The binder covered a patch on an HTH asnC-type domain-containing protein where a helical stretch runs beside a strand, with hydrophobic side chains flanked by charged ones.

Target: MNLDETDRKILNKLQTDGRITNQDLAKHCNLSPSACFDRTRKLRDNGYISSYVALLGPHLNQRPLLIFIEVLLNRTTGDIFRQFAEATRRQRDILECHMVAGGFDYLIKVRMKDMAAYRKFLAEELVDMPGVRETRTYAVLEEVKSTTALPL

Starting nanobody: EVQLVESGGGVVQPGGSLRLSCAASGFTGKIPAMYWYRQAAGIERELIASIKARGRLVYVDSVKGRFTISRDNSENTMYLQMNSLRAEDTGLYYCAAATVNLEDLTARKYWGQGTLVTVSS

Predicted structure:
């Protein structure tokens, strides 16, 4: 499916202002209100827009400690990767889990209240997950850039 | 060298008892967590019991009330008392231990070689 320039303008603007009115979006994209509405609806219906969500401000952040974790699994069976992946989907503290190519198997993102909470999660939850052989911790000192926007 | 050595496996009749031991060596300080896993033929290794350094005990439902995990005062030897054994308890029993380096937060899990338990009439 091919996105044209107008579709890209709509998607780029919605990625930064999901609550923009159709009238203002139409102005931004040089469209009539009806054309903008139809295009936006088609983009949503075709799955180019997956969801609309609120991003919470920092004053509500009860989990300011951001941590990335390298997980190395025992490589004795292919099924262990499926078991680990299923366990991560059930773990509510895990925000992201990516199977990676390289010197370890999964990269995990968590947010914690503090280092004591993280040490408890590591020792009591993560190490008990299927197949875990070794983990390595990367606590984030500064979030220099974090965005969900995909430039189009 | 970090080592875990299991012992106490053997052949026993249904309804019988065995006590497994896991001797840990080469660890610096207290071991935060120790585990018993079981592997039956053709099945993936499954966690059945664990004990944390603060004494927290966890059991899977299939062994609750029948198996008891414990740890000696040095916390370098762990035991699994297995009572009311059933045919489905047959398998290779592994000891595992986990460490967390508090300075760099590296976690590692170590495994023993296993001890065989056979429950048959």
């Amino acid at each position: 499916m091919n996105l044209d320039e107008t579709d890209r303008k709509i998607l780029n603007k919605l990625q930064t202002d999901g609550r923009i009115t159709n009238q203002d979006l139409a102005k931004h994209c040089n469209l009539s209100p009806s054309a903008c509405f139809d295009r936006t609806r088609k983009l949503r219906d075709n799955g180019y827009i997956s969801s609309y969500v609120a991003l919470l401000g920092p004053h509500l952040n009860q989990r300011p400690l951001l941590i990335f974790i390298e997980v190395l699994l025992n490589r004795t069976t292919g099924d262990i990767f499926r078991q680990f992946a299923e366990a991560t989907r059930r773990q509510r503290d895990i925000l992201e889990c990516h199977m990676v190519a390289g010197g370890f198997d999964y990269l995990i993102k968590v947010r914690m209240k503090d280092m004591a909470a993280y040490r408890k999660f590591l020792a009591e939850e993560l190490v008990d997950m299927p197949g875990v052989r070794e983990t390595r911790t990367y606590a984030v000192l500064e979030e220099v850039k974090s965005t969900t926007a995909l430039p189009l | 060298e970090v080592q875990l050595v299991e012992s106490g496996g053997g052949v026993v009749q249904p309804g019988g008892s065995l006590r497994l031991s896991c001797a840990a060596s080469g660890f610096t300080g207290k071991i935060p967590a120790m585990y018993w896993y079981r592997q039956a033929a053709g099945i993936e290794r499954e966690l059945i019991a664990s004990i944390k350094a603060r004494g927290r005990l966890v059991y899977v439902d299939s062994v609750k009330g029948r198996f008891t995990i414990s740890r000696d005062n040095s916390e370098n030897t762990m035991y699994l008392q297995m009572n009311s054994l059933r045919a489905e308890d047959t398998g290779l029993y592994y000891c595992a231990a986990a460490t967390v380096n508090l300075e760099d937060l590296t976690a590692r899990k170590y495994w023993g070689q296993g001890t065989l338990v056979t429950v048959s009439s």

All structures and binding effects here were computed, not measured, and may be mistaken. Numbering is sequential along each chain, not an antibody scheme, and mutations always refer to the binder.

At the start, CDR3 made backbone hydrogen bonds to target strand residues R133, T135 and T137, while CDR1 and CDR2 reached the target's D128.

## Trial 1: Y35F, L102K, D104L, L105I

Y35 hydrogen-bonded to target D128, and L105 lay against target Y118, R119 and T137. The binder's L102 and D104 made little contact. This set is worth a look because it impaired predicted binding. No reliable pose emerged, so the lost hydroxyl and the reshaped side chain at 105 are only suspects.

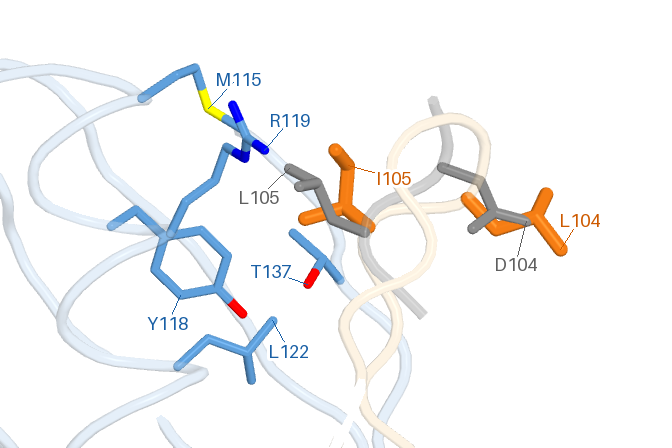
L105I and D104L near target Y118, R119 and T137, with old side chains gray, new ones orange and target residues blue. Only one of the repeated predictions is pictured each time, with dashes for its possible hydrogen bonds; the text follows the consensus of the predictions, so the two can differ.

## Trial 2: Y35M, A107Y, R108K, K109G

Y35 bonded to target D128, while binder residues 107 to 109 followed the target strand from T135 to R133. After these mutations, predicted affinity was lower. The binder could not be placed with confidence; a bulky tyrosine or flexible glycine may have disturbed the strand pairing.

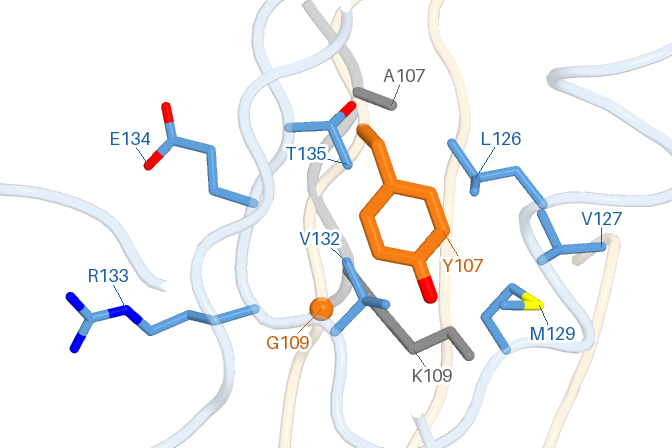
A107Y and K109G near target V127, R133 and T135.

## Trial 3: T106S, R108Y, K109Y

T106 and R108 touched target E134, the arginine through a salt bridge, and K109 contacted target V127 and R133. Owing to these mutations, the modelled complex weakened. Its geometry was uncertain, but removing two positive charges beside an acidic residue plausibly hurt.

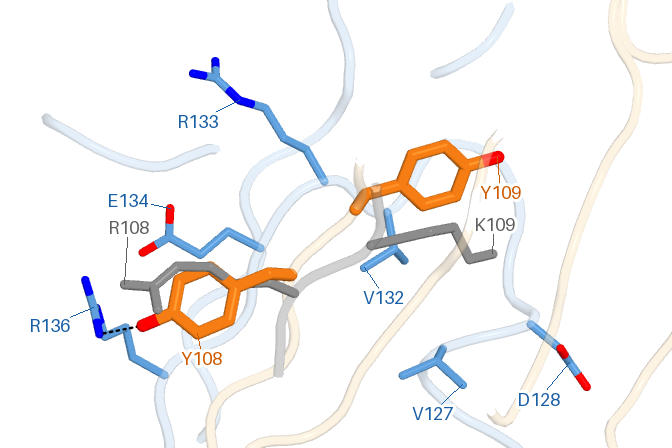
K109Y and R108Y near target V127, R133 and E134.

## Trial 4: V100L, L105R, T106Y, R108H

V100 and L105 rested on the target helix, and T106 and R108 on target E134. In this variant, the predicted interaction was weakened. There was no dependable pose, though an arginine at 105 might have been repelled by target R119.

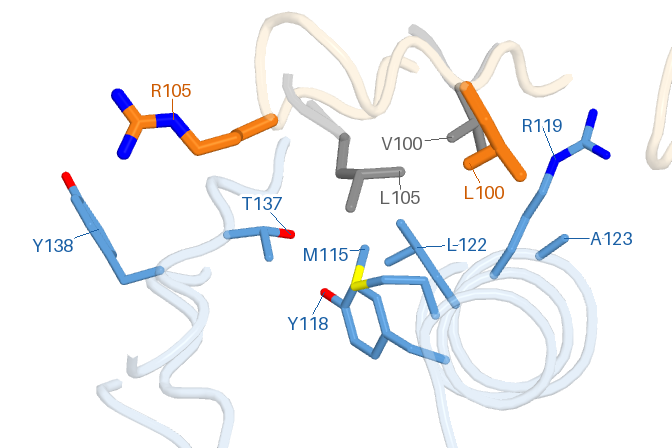
L105R and V100L near target Y118, R119 and L122.

## Trial 5: R108D

R108 formed a salt bridge with target E134. With aspartate there, the binder was predicted to bind more loosely. No clear pose resulted, but the charge reversal probably turned attraction into repulsion. The starting nanobody remained the best design so far.

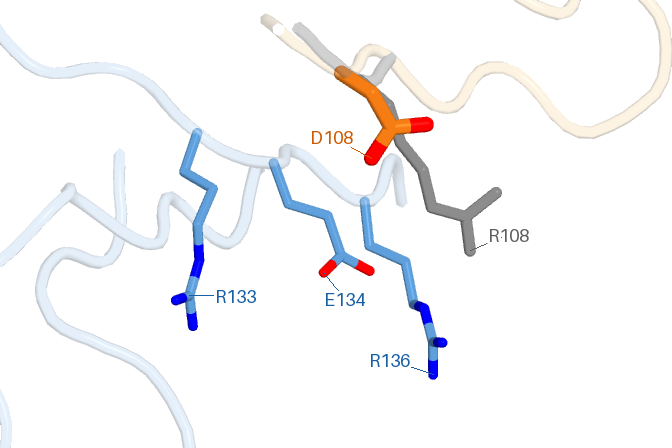
R108D near target R133, E134 and R136.

## Trial 6: L102E

L102, in CDR3, had no steady contact with the target. This mutation improved predicted binding. The glutamate formed a salt bridge with R119 on the target helix, which likely gave the loop another anchor. L102E was carried forward.

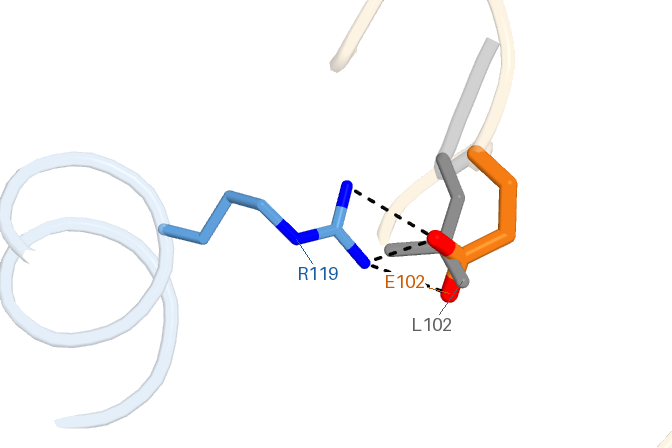
L102E beside target R119.

## Trial 7: V100M, D104F, T106N, K109M

V100 touched target L122, D104 grazed target T137, T106 lay on target E134, and K109 paired with the backbone of target R133. After these mutations, computed affinity was lower. M100 and M109 kept their partners, while N106 moved to target R136 and T137. These contacts do not explain the loss.

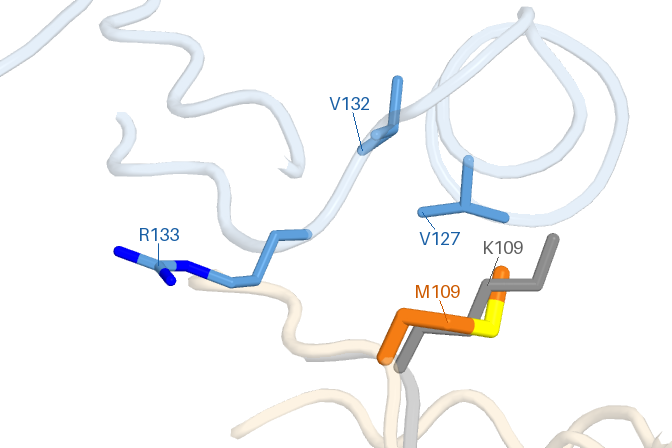
K109M near target V127, V132 and R133.

## Trial 8: K52N, D104N, A107S

K52, in CDR2, made a salt bridge with target D128 and a hydrogen bond to target A123. D104 brushed target T137, and A107 contacted target L122 and T135. With these mutations, the modelled complex weakened. S107 added hydrogen bonds to target T135 but left L122, and N52 hardly reached the target. Losing the salt bridge and nonpolar packing may have outweighed the new bonds.

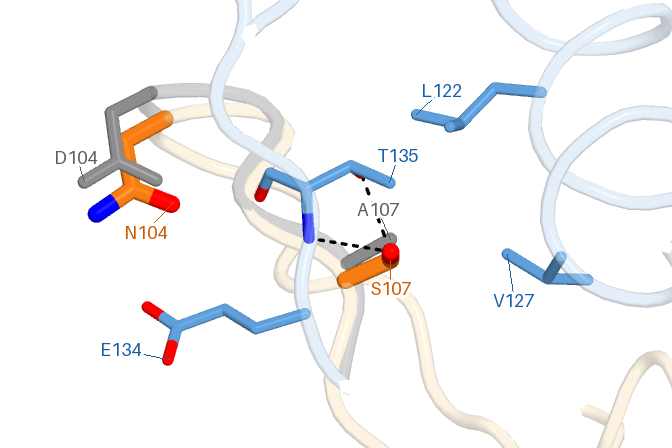
A107S and D104N with target L122, E134 and T135.

## Trial 9: R56Y, V100Y, L105V

R56 skimmed target E124, V100 touched target L122, and L105 nestled among target M115, Y118, R119 and T137. In this variant, the predicted interaction was greatly weakened, and no trustworthy pose remained. Valine may have been too short at 105, or tyrosine too large at 100.

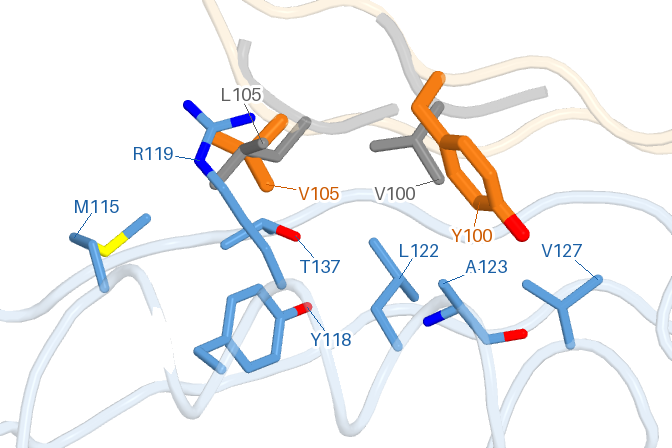
L105V and V100Y near target M115, Y118 and L122.

## Trial 10: A98V, L105H, A107Q

A98 touched target V127, L105 sat by target M115 and Y118, and A107 met target L122. Once mutated, the binder was expected to bind far more loosely. Its placement was unresolved, but two polar side chains probably suited this greasy surface poorly.

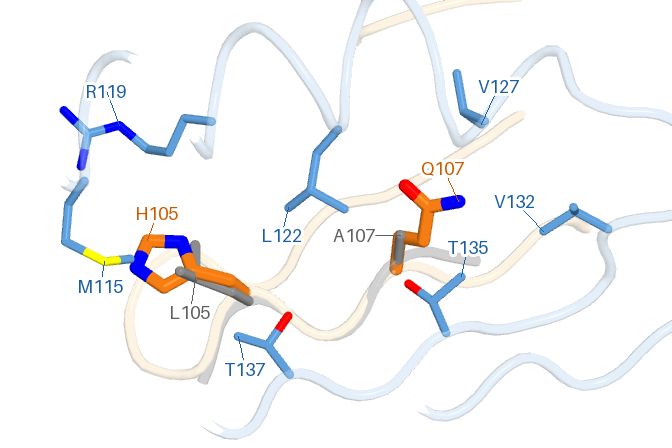
L105H and A107Q near target M115, L122 and T135.

## Trial 11: K52L, A53S, A107I, K109L

K52 held its salt bridge to target D128, A53 had no steady partner, and A107 and K109 paired with the target strand. After these mutations, predicted affinity was higher, and this became the best design so far.

The pose shifted. I107 kept the strand pairing and packed against target L122, L126, V127, V132 and T135, apparently filling space that alanine had left empty. L109 lay against target N74 and R133. In CDR2, L52 rested on target D128, S53 hydrogen-bonded to target D128 and the E124 backbone, and R54 gained a salt bridge to target E125. The binder's E44 also moved away from the like charge of target D79. Better burial and new polar bonds could both have helped, and no single mutation can take the credit.

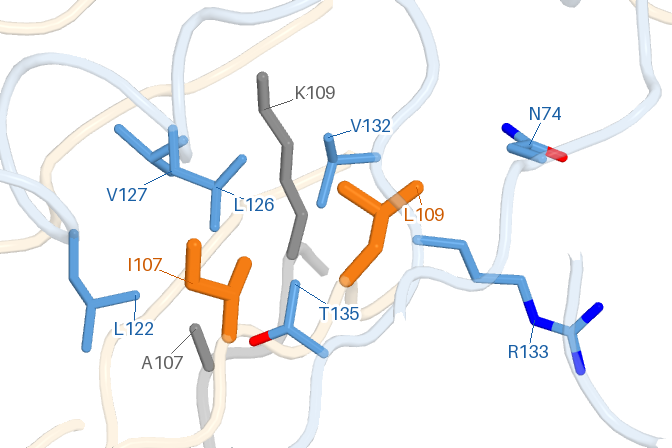
A107I and K109L among target N74, L122, L126, V132 and R133.

## Trial 12: L52Y, E102I, R108N, L109Y

L52 touched target D128, L109 touched target N74 and R133, and E102 and R108 formed salt bridges with target R119 and E134. Owing to these mutations, the modelled complex weakened sharply, with no convincing pose. Neither bridge could form any longer, and the tyrosines may have added crowding.

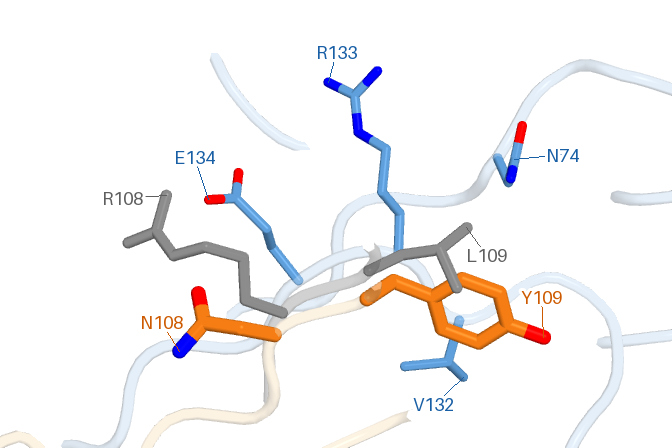
L109Y and R108N near target N74, R133 and E134.

## Trial 13: S53V, R54K, T106H, L109Y

S53 and R54 engaged target E124, E125 and D128, T106 grazed the target strand, and L109 touched target N74 and R133. In this variant, the computed interaction was much weaker. V53 lacked serine's side-chain hydrogen bonding, K54 bridged only to target E125, Y109 lost target N74, and R108 lost its salt bridge. New strand contacts from H106 apparently could not compensate.

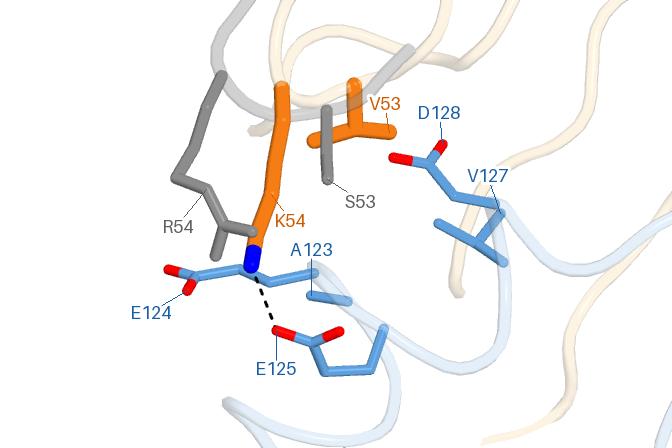
S53V and R54K near target E124, E125 and D128.

## Trial 14: P32D, S53G, E102V, L109I

P32 lay on target V127, S53 bonded to target E124 and D128, E102 paired with target R119, and L109 with target R133. With these mutations in place, the binder was predicted to hold far more loosely. No pose was reliable; an aspartate near the acidic helix and the missing serine hydroxyl are plausible causes.

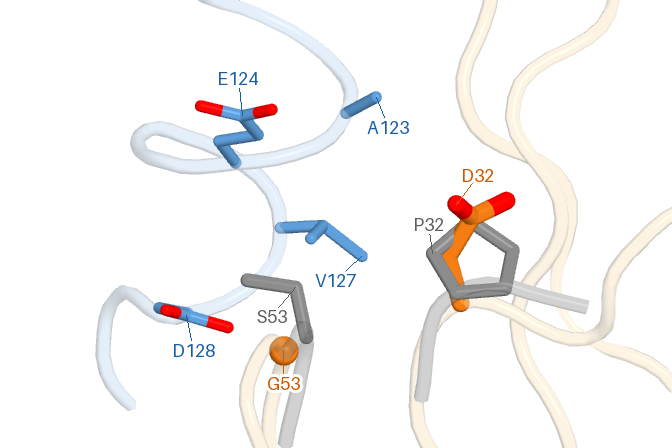
S53G and P32D near target E124, V127 and D128.

## Trial 15: L52K

L52 rested against target D128. This reversion is worth a look because it severely impaired predicted binding on its own. Lysine had once formed a salt bridge here, yet now the binder found no settled position. The shifted interface, with S53 bonded to target D128, perhaps no longer accommodated it.

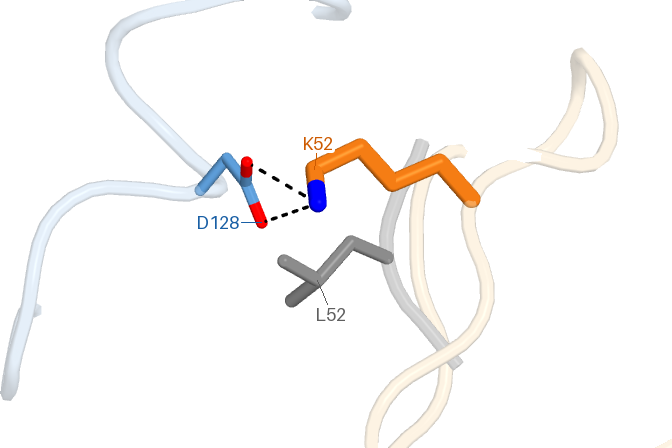
L52K beside target D128.

## Trial 16: P32F, A33R, L109Y

P32 and, faintly, A33 touched target V127, while L109 contacted target N74 and R133. After these mutations, expected affinity was far lower. The new contacts could not be established, but all three side chains grew, which suggests crowding.

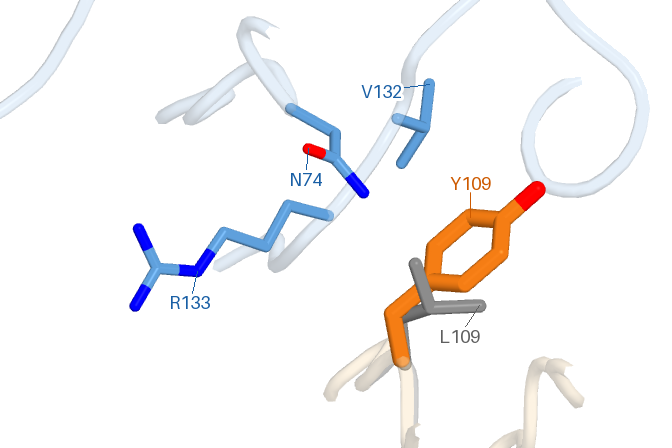
L109Y near target N74, V132 and R133.

## Trial 17: A98S, E102L, D104T

A98 and D104 only brushed target V127 and T137, respectively, and E102 formed the salt bridge with target R119. Owing to these mutations, the modelled complex strengthened, and all three were kept. L102 now packed against target R119, and V100 gained target V127. S98 stayed marginal, T104 had no steady contact, and R54 lost its bridge to target E124. In the shifted pose, leucine packing may have substituted for charge pairing, though its effect was not isolated.

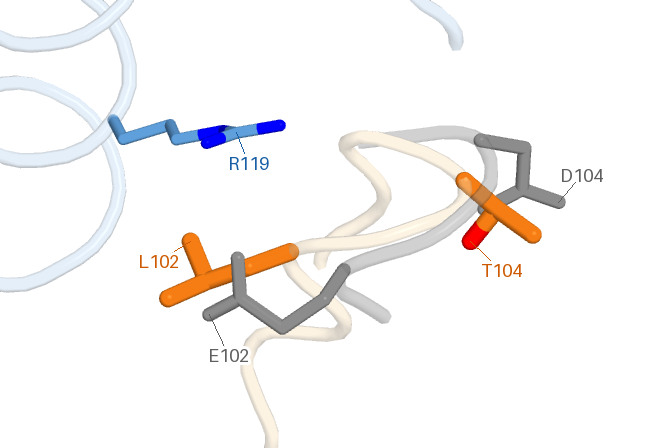
E102L and D104T with target R119.

## Trial 18: A33S, L52K, I107L

A33 grazed target D128, L52 leaned on it, and I107 sat between the target's helix and strand. In this variant, the predicted interaction was greatly weakened. S33 and K52 both hydrogen-bonded to target D128, and L107 kept isoleucine's partners, so the contacts offer no explanation. Trial 15 makes L52K a suspect.

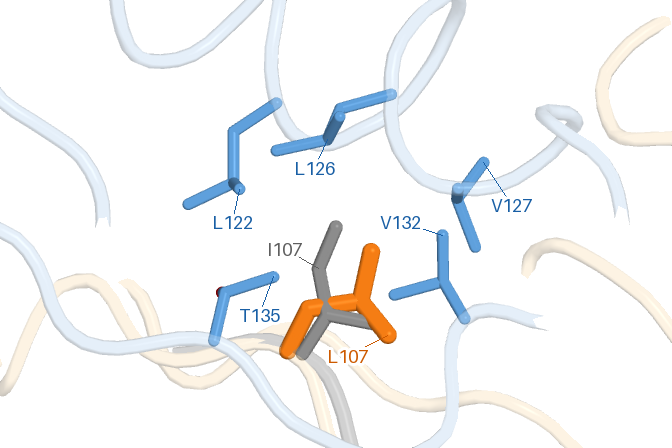
I107L among target L122, L126, V127, V132 and T135.

## What the target wants

The best design came from trial 17 and carried K52L, A53S, A98S, D104T, A107I and K109L. Its predicted binding was far better than that of the starting nanobody, with moderate confidence in the interface.

Final sequence: EVQLVESGGGVVQPGGSLRLSCAASGFTGKIPAMYWYRQAAGIERELIASILSRGRLVYVDSVKGRFTISRDNSENTMYLQMNSLRAEDTGLYYCAASTVNLETLTIRLYWGQGTLVTVSS

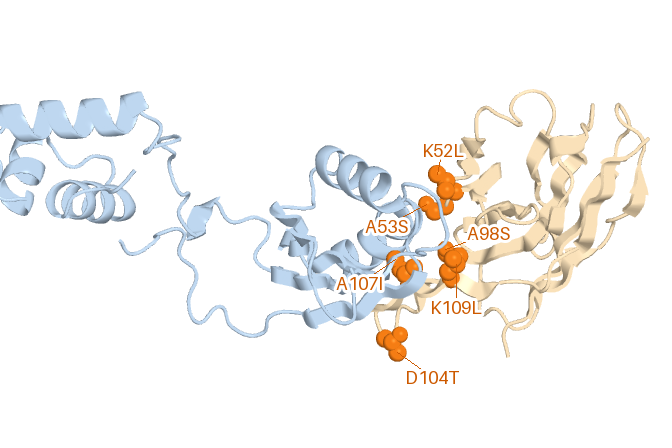
The final complex, with the target pale blue, the binder pale orange and side chains that differ from the start as orange spheres.

The predictions favored a CDR3 whose backbone bonds to target R133, T135 and T137 while aliphatic side chains cover the neighboring surface. Binder I107 sat among target L122, L126, V127 and V132, and binder L105 against target M115 and Y118, supported by the binder's V100, L102 and L109. They also favored a positive residue at 108, opposite target E134. Around target V127 and D128, the preferred binder combination was P32, Y35, leucine at 52 and a small hydrogen-bonding serine at 53.

Single mutations argued against aspartate at 108 and, once the pose had shifted, lysine at 52. Variants with tyrosine at 109, polar residues at 107 or any tested replacement of L105 were also predicted to bind worse, although those mutations always came with others.